Designing a minibinder against beta-phosphoglucomutase

The binder covers a surface of beta-phosphoglucomutase, an enzyme from Bacillota, that is made of short stretches of helix and the loops beside them. One part offers aromatic and aliphatic side chains, while the other is mostly polar and charged. The binder is a helical protein of 67 residues.

Target sequence: MINFDAAIFDLDGVITETSTAHFYAWKELANEMGFDIPLEVMDKVRGIPRMEALDIVLSYNKSNNDFDLDYKEKLANRKNQIYLNKISNYDRSNLNDGVIELFSFLKKHNKKIALASSSRNAEYLLKALKIEEYFDAVVDPSTIKNAKPAPDIFLKACDLLNIPPEKSIGVEDSQAGIESIIKAGLTPIGIGENIQCEIKFKNIKEFYEYIIKHSID

Starting binder: SDGWKIYYFAVLDLYKKRGDKENYAKLQAKDKEVRHAAKEAFGDDEKVEELYDEFYELLKKLYKELQ

Folding the sequences together gives this model.
Amino acid sequence: MINFDAAIFDLDGVITETSTAHFYAWKELANEMGFDIPLEVMDKVRGIPRMEALDIVLSYNKSNNDFDLDYKEKLANRKNQIYLNKISNYDRSNLNDGVIELFSFLKKHNKKIALASSSRNAEYLLKALKIEEYFDAVVDPSTIKNAKPAPDIFLKACDLLNIPPEKSIGVEDSQAGIESIIKAGLTPIGIGENIQCEIKFKNIKEFYEYIIKHSID
Amino acid sequence: SDGWKIYYFAVLDLYKKRGDKENYAKLQAKDKEVRHAAKEAFGDDEKVEELYDEFYELLKKLYKELQ
């Protein structure tokens, strides 16, 4: 049985899935600029910073790509507007299976819940998914100096909760996220088959099933 | 898998390009109907799979018709 007082979650790939919406937002940006991107770009831009993703997208443009940083920021902002429109109808039905059940169980057993997401759209998504009420803390990514795999965001979450890292678990679907959790001194819980983590589950539903099974015994 | 999500956004994009606001809204509503039904069926993996398989077949049909 994993003993903890707090659970700190990443958003994308753990609580909800947004990669297809992101891809179609990038595709629409490309189309506005007069070019297209192939489906393989979806995996290439997954989980990387927005300016790096933009450079990958622009590499498919046969026209002049000699844009300065200021103009690239405008393009990235335009993509974000398109993306927000594509997820504008998100609600609780867009939660990964088992998330509500897991959060309800954790709250019932007096566990603290925090969000450690690098996404600047995290607060919007928590409202749309109607899960704000479950969170005792949400890290503001603008206050984080070093991104994952640095420990900063998970340490900040622990600080906001006033619960030490050694009494906390971190739940992640990326290798950089798992490394961040380990460096912060939390117990890492991996979600997905393609990551290296001692304690991992295929999905959140399996993690939830593990948690209730060991508590009911 | 996520294959149905690719078709979902592709069909929405085709309706948008055609200016077909009615079918755009109907597809969004159908997506919500399927997702809500899947949430109600939580724990019954066979039922959840059936719901998404039916939606996937619908999306593939619509995509083909809009080509």

All structures and binding effects described here are computed predictions, and none is an experimental measurement.

At the start, the binder's first helix lies across target T20, A21 and Y24, also reaching E28, L39 and M42. Its second helix follows the target segment from N89 to D97. The loop after that helix sets binder F42 against target D97, G98, E101, K205 and Y208, and the third helix pairs binder D45 with target K205. Each round edits the running best, initially the starting design, and is judged against it.

Round 1. S1→N, at the binder's amino terminus, leaves predicted binding essentially unchanged. Neither serine nor asparagine holds a steady contact with the target, so the exchange of small polar residues probably matters little here. Binder I6 stops touching target M42, at no evident cost. The edit is not kept.

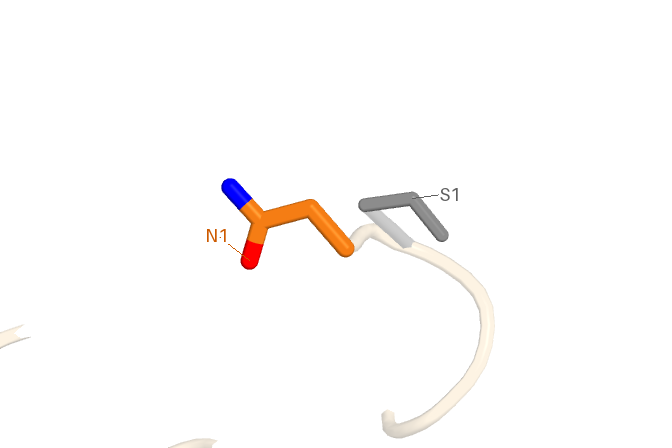
Binder edit S1→N, with the old side chain in gray and the new in orange; target residues, blue in these close-ups, are too distant to appear here. Each close-up shows one of several predicted models, with close polar atoms joined by dashes; some don't hold up in repeat predictions, and the text doesn't count them.

Round 2. F42→Y, in the loop after the second helix, brings a large predicted loss. Tyrosine still rests against target D97, G98, E101 and K205, but it gives up the phenylalanine's contact with Y208. A new salt bridge from binder D13 to target K86 does not compensate. The added hydroxyl may be hard to accommodate where a plain aromatic ring fits, and F42 stays.

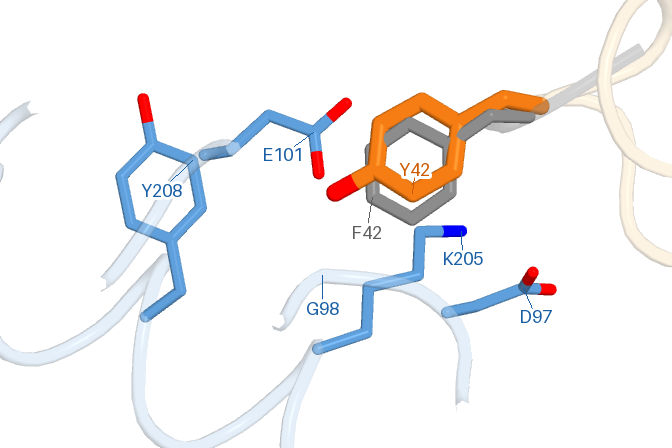
Binder edit F42→Y with target D97, G98, E101, K205 and Y208.

Round 3. K5→M, early in the first helix, produces a large predicted loss. The lysine lies against target T20, and methionine offers a similarly long side chain without the charge. The variant cannot be placed on the target with confidence, however, so there are no reliable new contacts to explain the result. The starting design remains the running best.

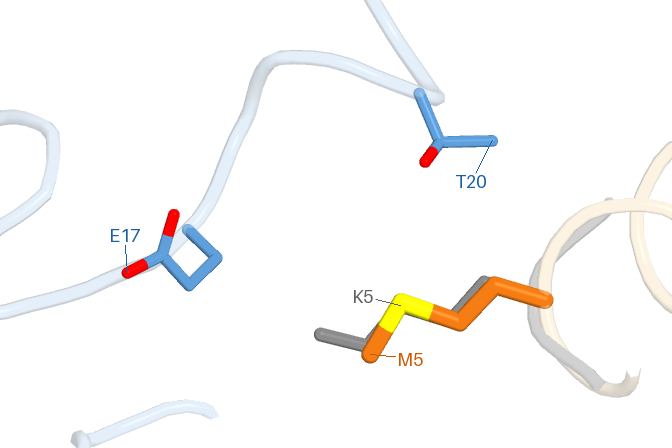
Binder edit K5→M, overlaid on the starting pose, with target E17 and T20.

Round 4. With Q28→T in the second helix, the predicted loss is large. The glutamine only grazes target N89, and the threonine variant has no dependable binding geometry. So slight a contact hardly explains the outcome. One possibility is that threonine, which is shorter and less favorable in a helix, unsettles this part of the binder. Q28 is retained.

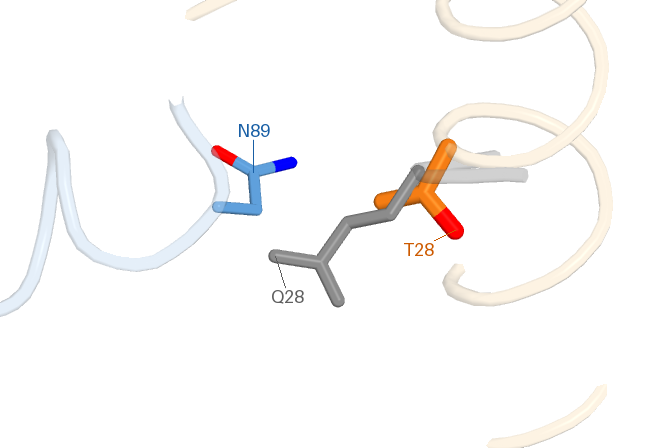
Binder edit Q28→T, overlaid on the starting pose, with target N89.

Round 5. H36→N, farther along the second helix, also gives a large predicted loss. Histidine forms a hydrogen bond with target D91 and leans on S93, whereas asparagine only brushes S93. Elsewhere, binder F42 loses touch with target D97, and binder D45 comes near the like charge of target E209. The smaller side chain may lack the reach to steady this arrangement, and the edit is dropped.

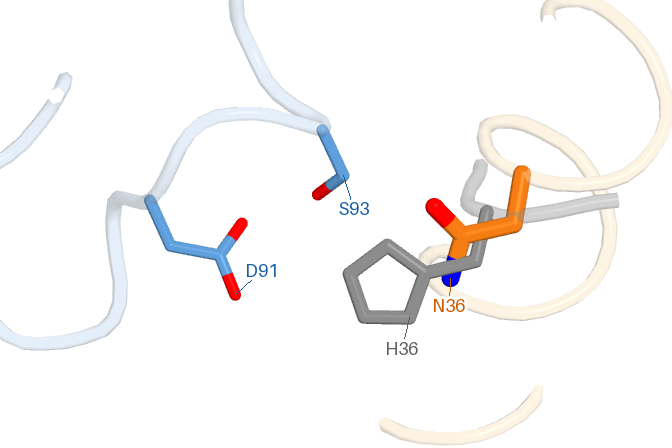
Binder edit H36→N with target D91 and S93.

Round 6. A10→K, in the middle of the first helix, leads to a large predicted loss. Alanine's methyl group sits directly against target Y24. With lysine, the binder's position on the target becomes uncertain. A reasonable inference is that the space beside the tyrosine ring cannot take a long, charged side chain. The alanine stays.

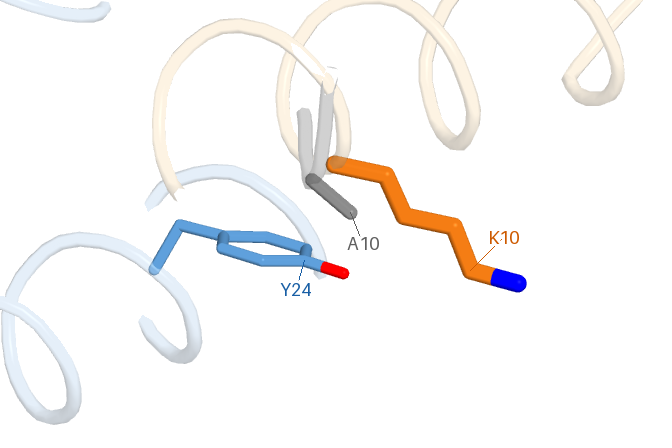
Binder edit A10→K with target Y24.

Round 7. A large predicted loss follows Q28→S in the second helix. As with threonine, no trustworthy complex emerges to show what becomes of the faint contact with target N89. Serine is unbranched, so branching cannot be the shared problem. Both replacements are shorter than glutamine and poorer helix formers, and either property could matter. The running best is unchanged.

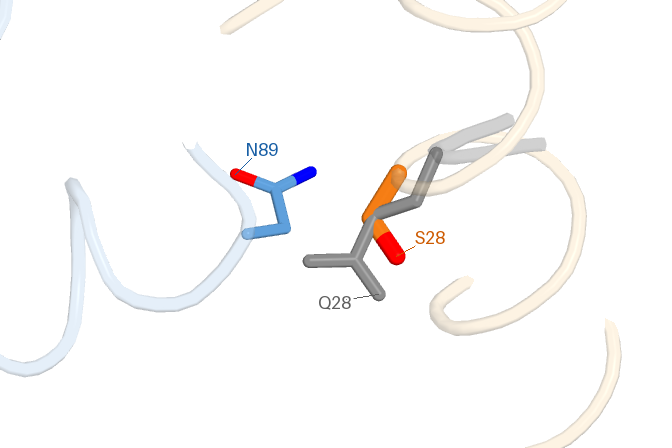
Binder edit Q28→S, overlaid on the starting pose, with target N89.

Round 8. R35→K, in the second helix, results in a large predicted loss. Arginine lies along target S93 and N94, while the lysine variant finds no reliable placement. Because both residues are positive, charge alone seems insufficient. Arginine's longer reach and broad, flat guanidinium group may suit this polar surface better, and it is kept.

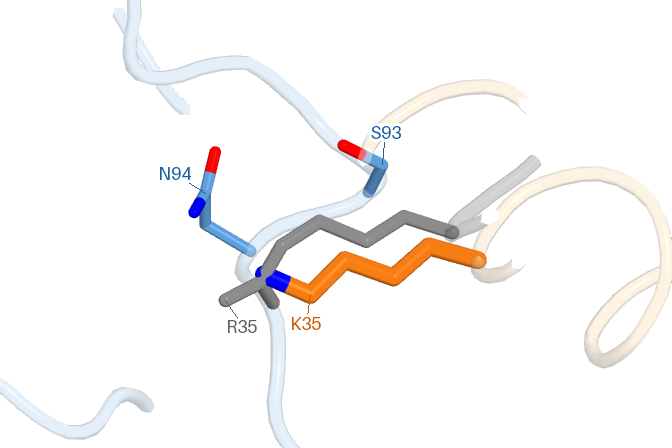
Binder edit R35→K with target S93 and N94.

Round 9. For A10→V in the first helix, the outcome is a large predicted loss. Valine might seem a natural hydrophobic partner for target Y24, which the alanine touches, but the modelled complex is no longer dependable. Since both a charged and a nonpolar replacement fare badly, their added bulk is the likeliest common cause. The edit is discarded.

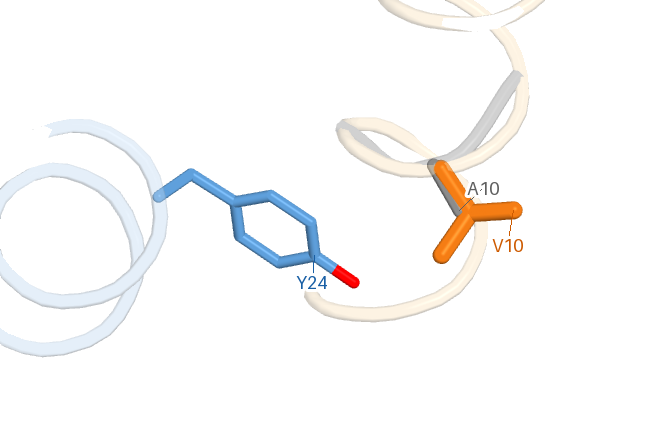
Binder edit A10→V, overlaid on the starting pose, with target Y24.

Round 10. G3→E, at the beginning of the first helix, yields a predicted gain. Neither residue makes a lasting contact with the target, so the contacts do not explain it. The benefit may arise within the binder: glutamate favors a helix more than glycine does, and a negative charge suits a helix's amino end. The design carrying E3 becomes the running best.

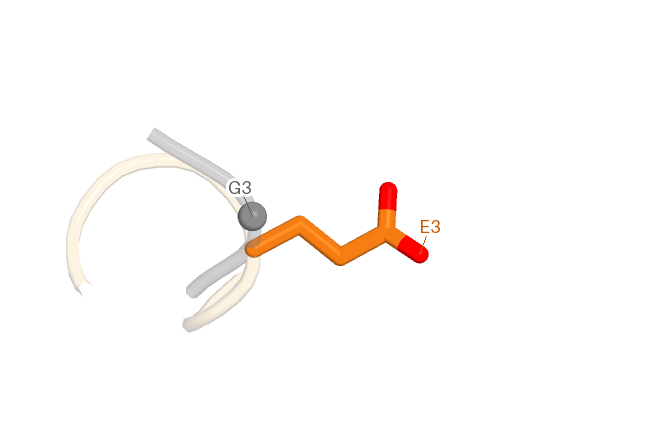
Binder edit G3→E, with no target residue near enough to be drawn.

Round 11. W4→Y, the next position in the first helix, causes a large predicted loss. Neither ring holds a contact with the target, yet the interface shifts. Binder K32 loses its packing and backbone hydrogen bond with target N89, while binder R35 gains a salt bridge to target D91 and hydrogen bonds to S93 and N94. Tryptophan may support the binder's own fold and so position its helices. W4 stays, despite the variant's new polar contacts.

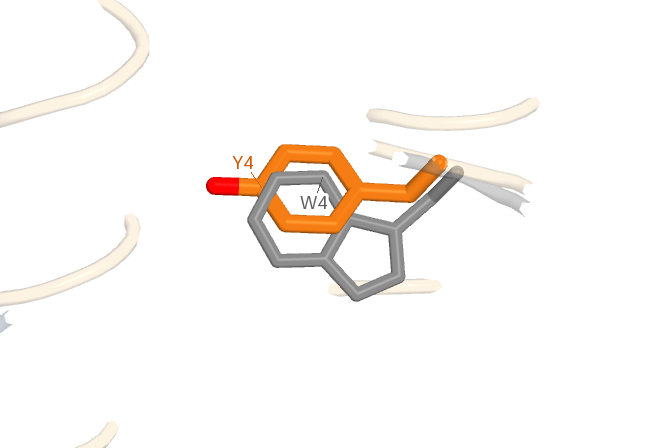
Binder edit W4→Y, with no target residue in range.

Round 12. A10→G, in the first helix, registers as neither a predicted gain nor a loss. Glycine makes only glancing contact with target Y24, but binder D13 now packs against that ring, and binder K17 approaches the like charge of target K27. Although this test is made in the E3 design, it fits the size limit suggested by lysine and valine. The running best keeps its alanine.

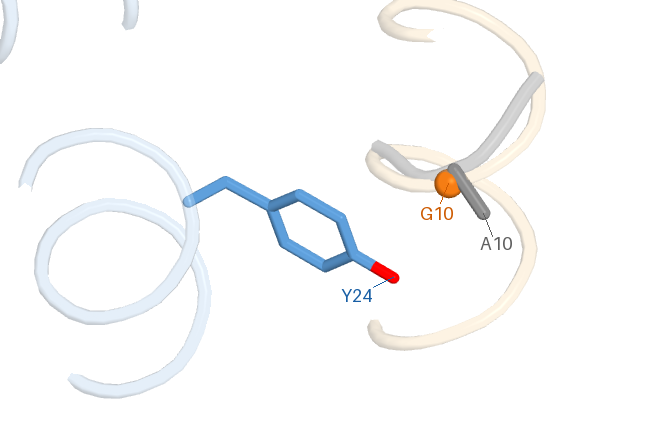
Binder edit A10→G with target Y24.

Round 13. K5→M, now made in the first helix of the E3 design, delivers a predicted gain. Where lysine touches target T20, methionine packs against both T20 and E17, and its uncharged chain may cover this patch more closely. The same edit gave a large predicted loss in round 3, and the parent designs differ only at position 3. Perhaps a steadier helix lets methionine settle into place, though this is an inference. The design with E3 and M5 becomes the running best.

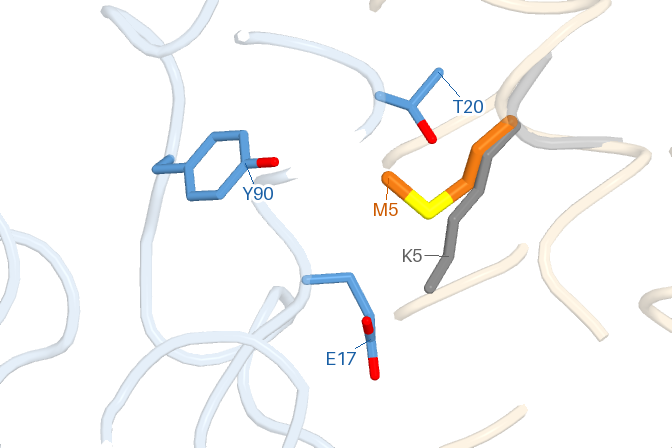
Binder edit K5→M with target E17, T20 and Y90.

Round 14. K32→N, in the second helix, comes out as a predicted loss. Lysine packs against target N89 and D91, forms a salt bridge with D91, and makes hydrogen bonds to S93, N94 and the backbone of N89. Asparagine engages only N89, through packing and hydrogen bonds. New contacts from binder Q28 to target N89 and from binder F9 to target K86 do not make up the difference. Lysine's length and charge appear to let it span this segment, and it stays.

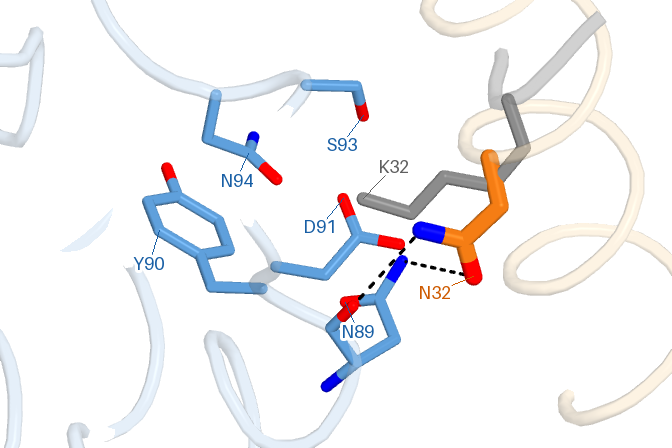
Binder edit K32→N with target N89, Y90, D91, S93 and N94.

Round 15. F9→Y, in the first helix, makes no appreciable difference to predicted binding. Both rings pack against target T20, A21 and Y24. The salt bridge between binder D13 and target K86, present in the running best, disappears without a clear penalty. Unlike position 42, this site seems to have room for a hydroxyl, but the edit offers no advantage and is not adopted.

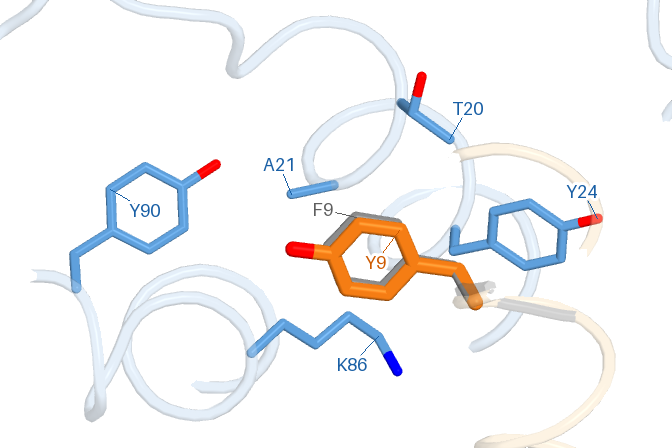
Binder edit F9→Y with target T20, A21, Y24, K86 and Y90.

Round 16. After D2→S, just ahead of the first helix, predicted binding stays about level. Aspartate sits near the like charge of target E17, and serine removes that pairing without forming a steady contact of its own. Binder D13 again loses its salt bridge to target K86. The two effects may cancel, or both may be minor. D2 is retained.

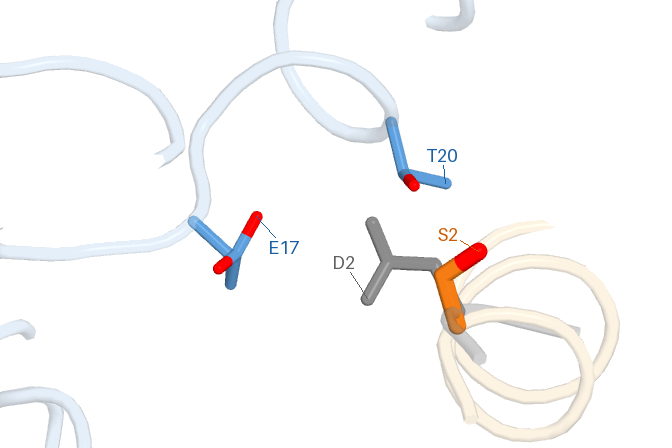
Binder edit D2→S with target E17 and T20.

The best design overall carries G3→E + K5→M. It shows a large predicted gain over the start, and its interface is modelled with confidence.

Final binder: SDEWMIYYFAVLDLYKKRGDKENYAKLQAKDKEVRHAAKEAFGDDEKVEELYDEFYELLKKLYKELQ

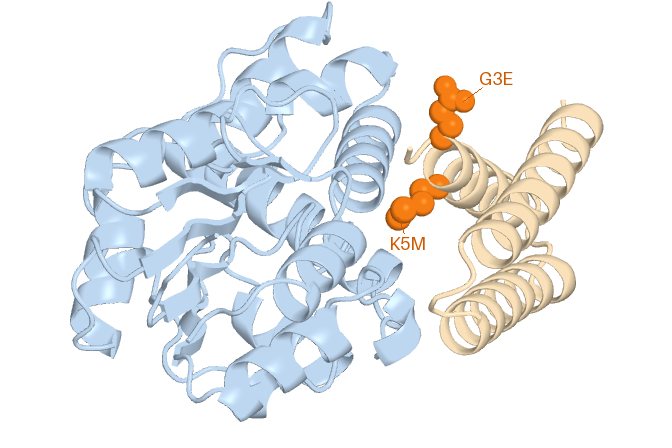
The final complex, with the target in pale blue, the binder in pale orange and the changed side chains, E3 and M5, as orange spheres.

Along the binder's first helix, the predictions favor largely nonpolar packing: I6 against target L39 and M42, phenylalanine or tyrosine at position 9 over target T20, A21 and Y24, and methionine at position 5 against target E17 and T20, provided E3 is present. Position 10 faces target Y24 and is best kept as small as alanine or glycine, avoiding valine and lysine.

Along the target's polar segment from N89 to D97, the predictions favor long, positive side chains, with lysine at binder position 32 and arginine at 35. Phenylalanine is preferred to tyrosine at 42. The salt bridges from binder K16, K39 and D45 to target E28, D97 and K205, respectively, persist in the final model but are untested by any edit.

Finally, the predictions favor keeping binder E3, W4, Q28 and H36, although they have little or no steady contact with the target in the final complex. Smaller replacements at these positions are best avoided, possibly because the residues help hold the binder in the shape this surface requires.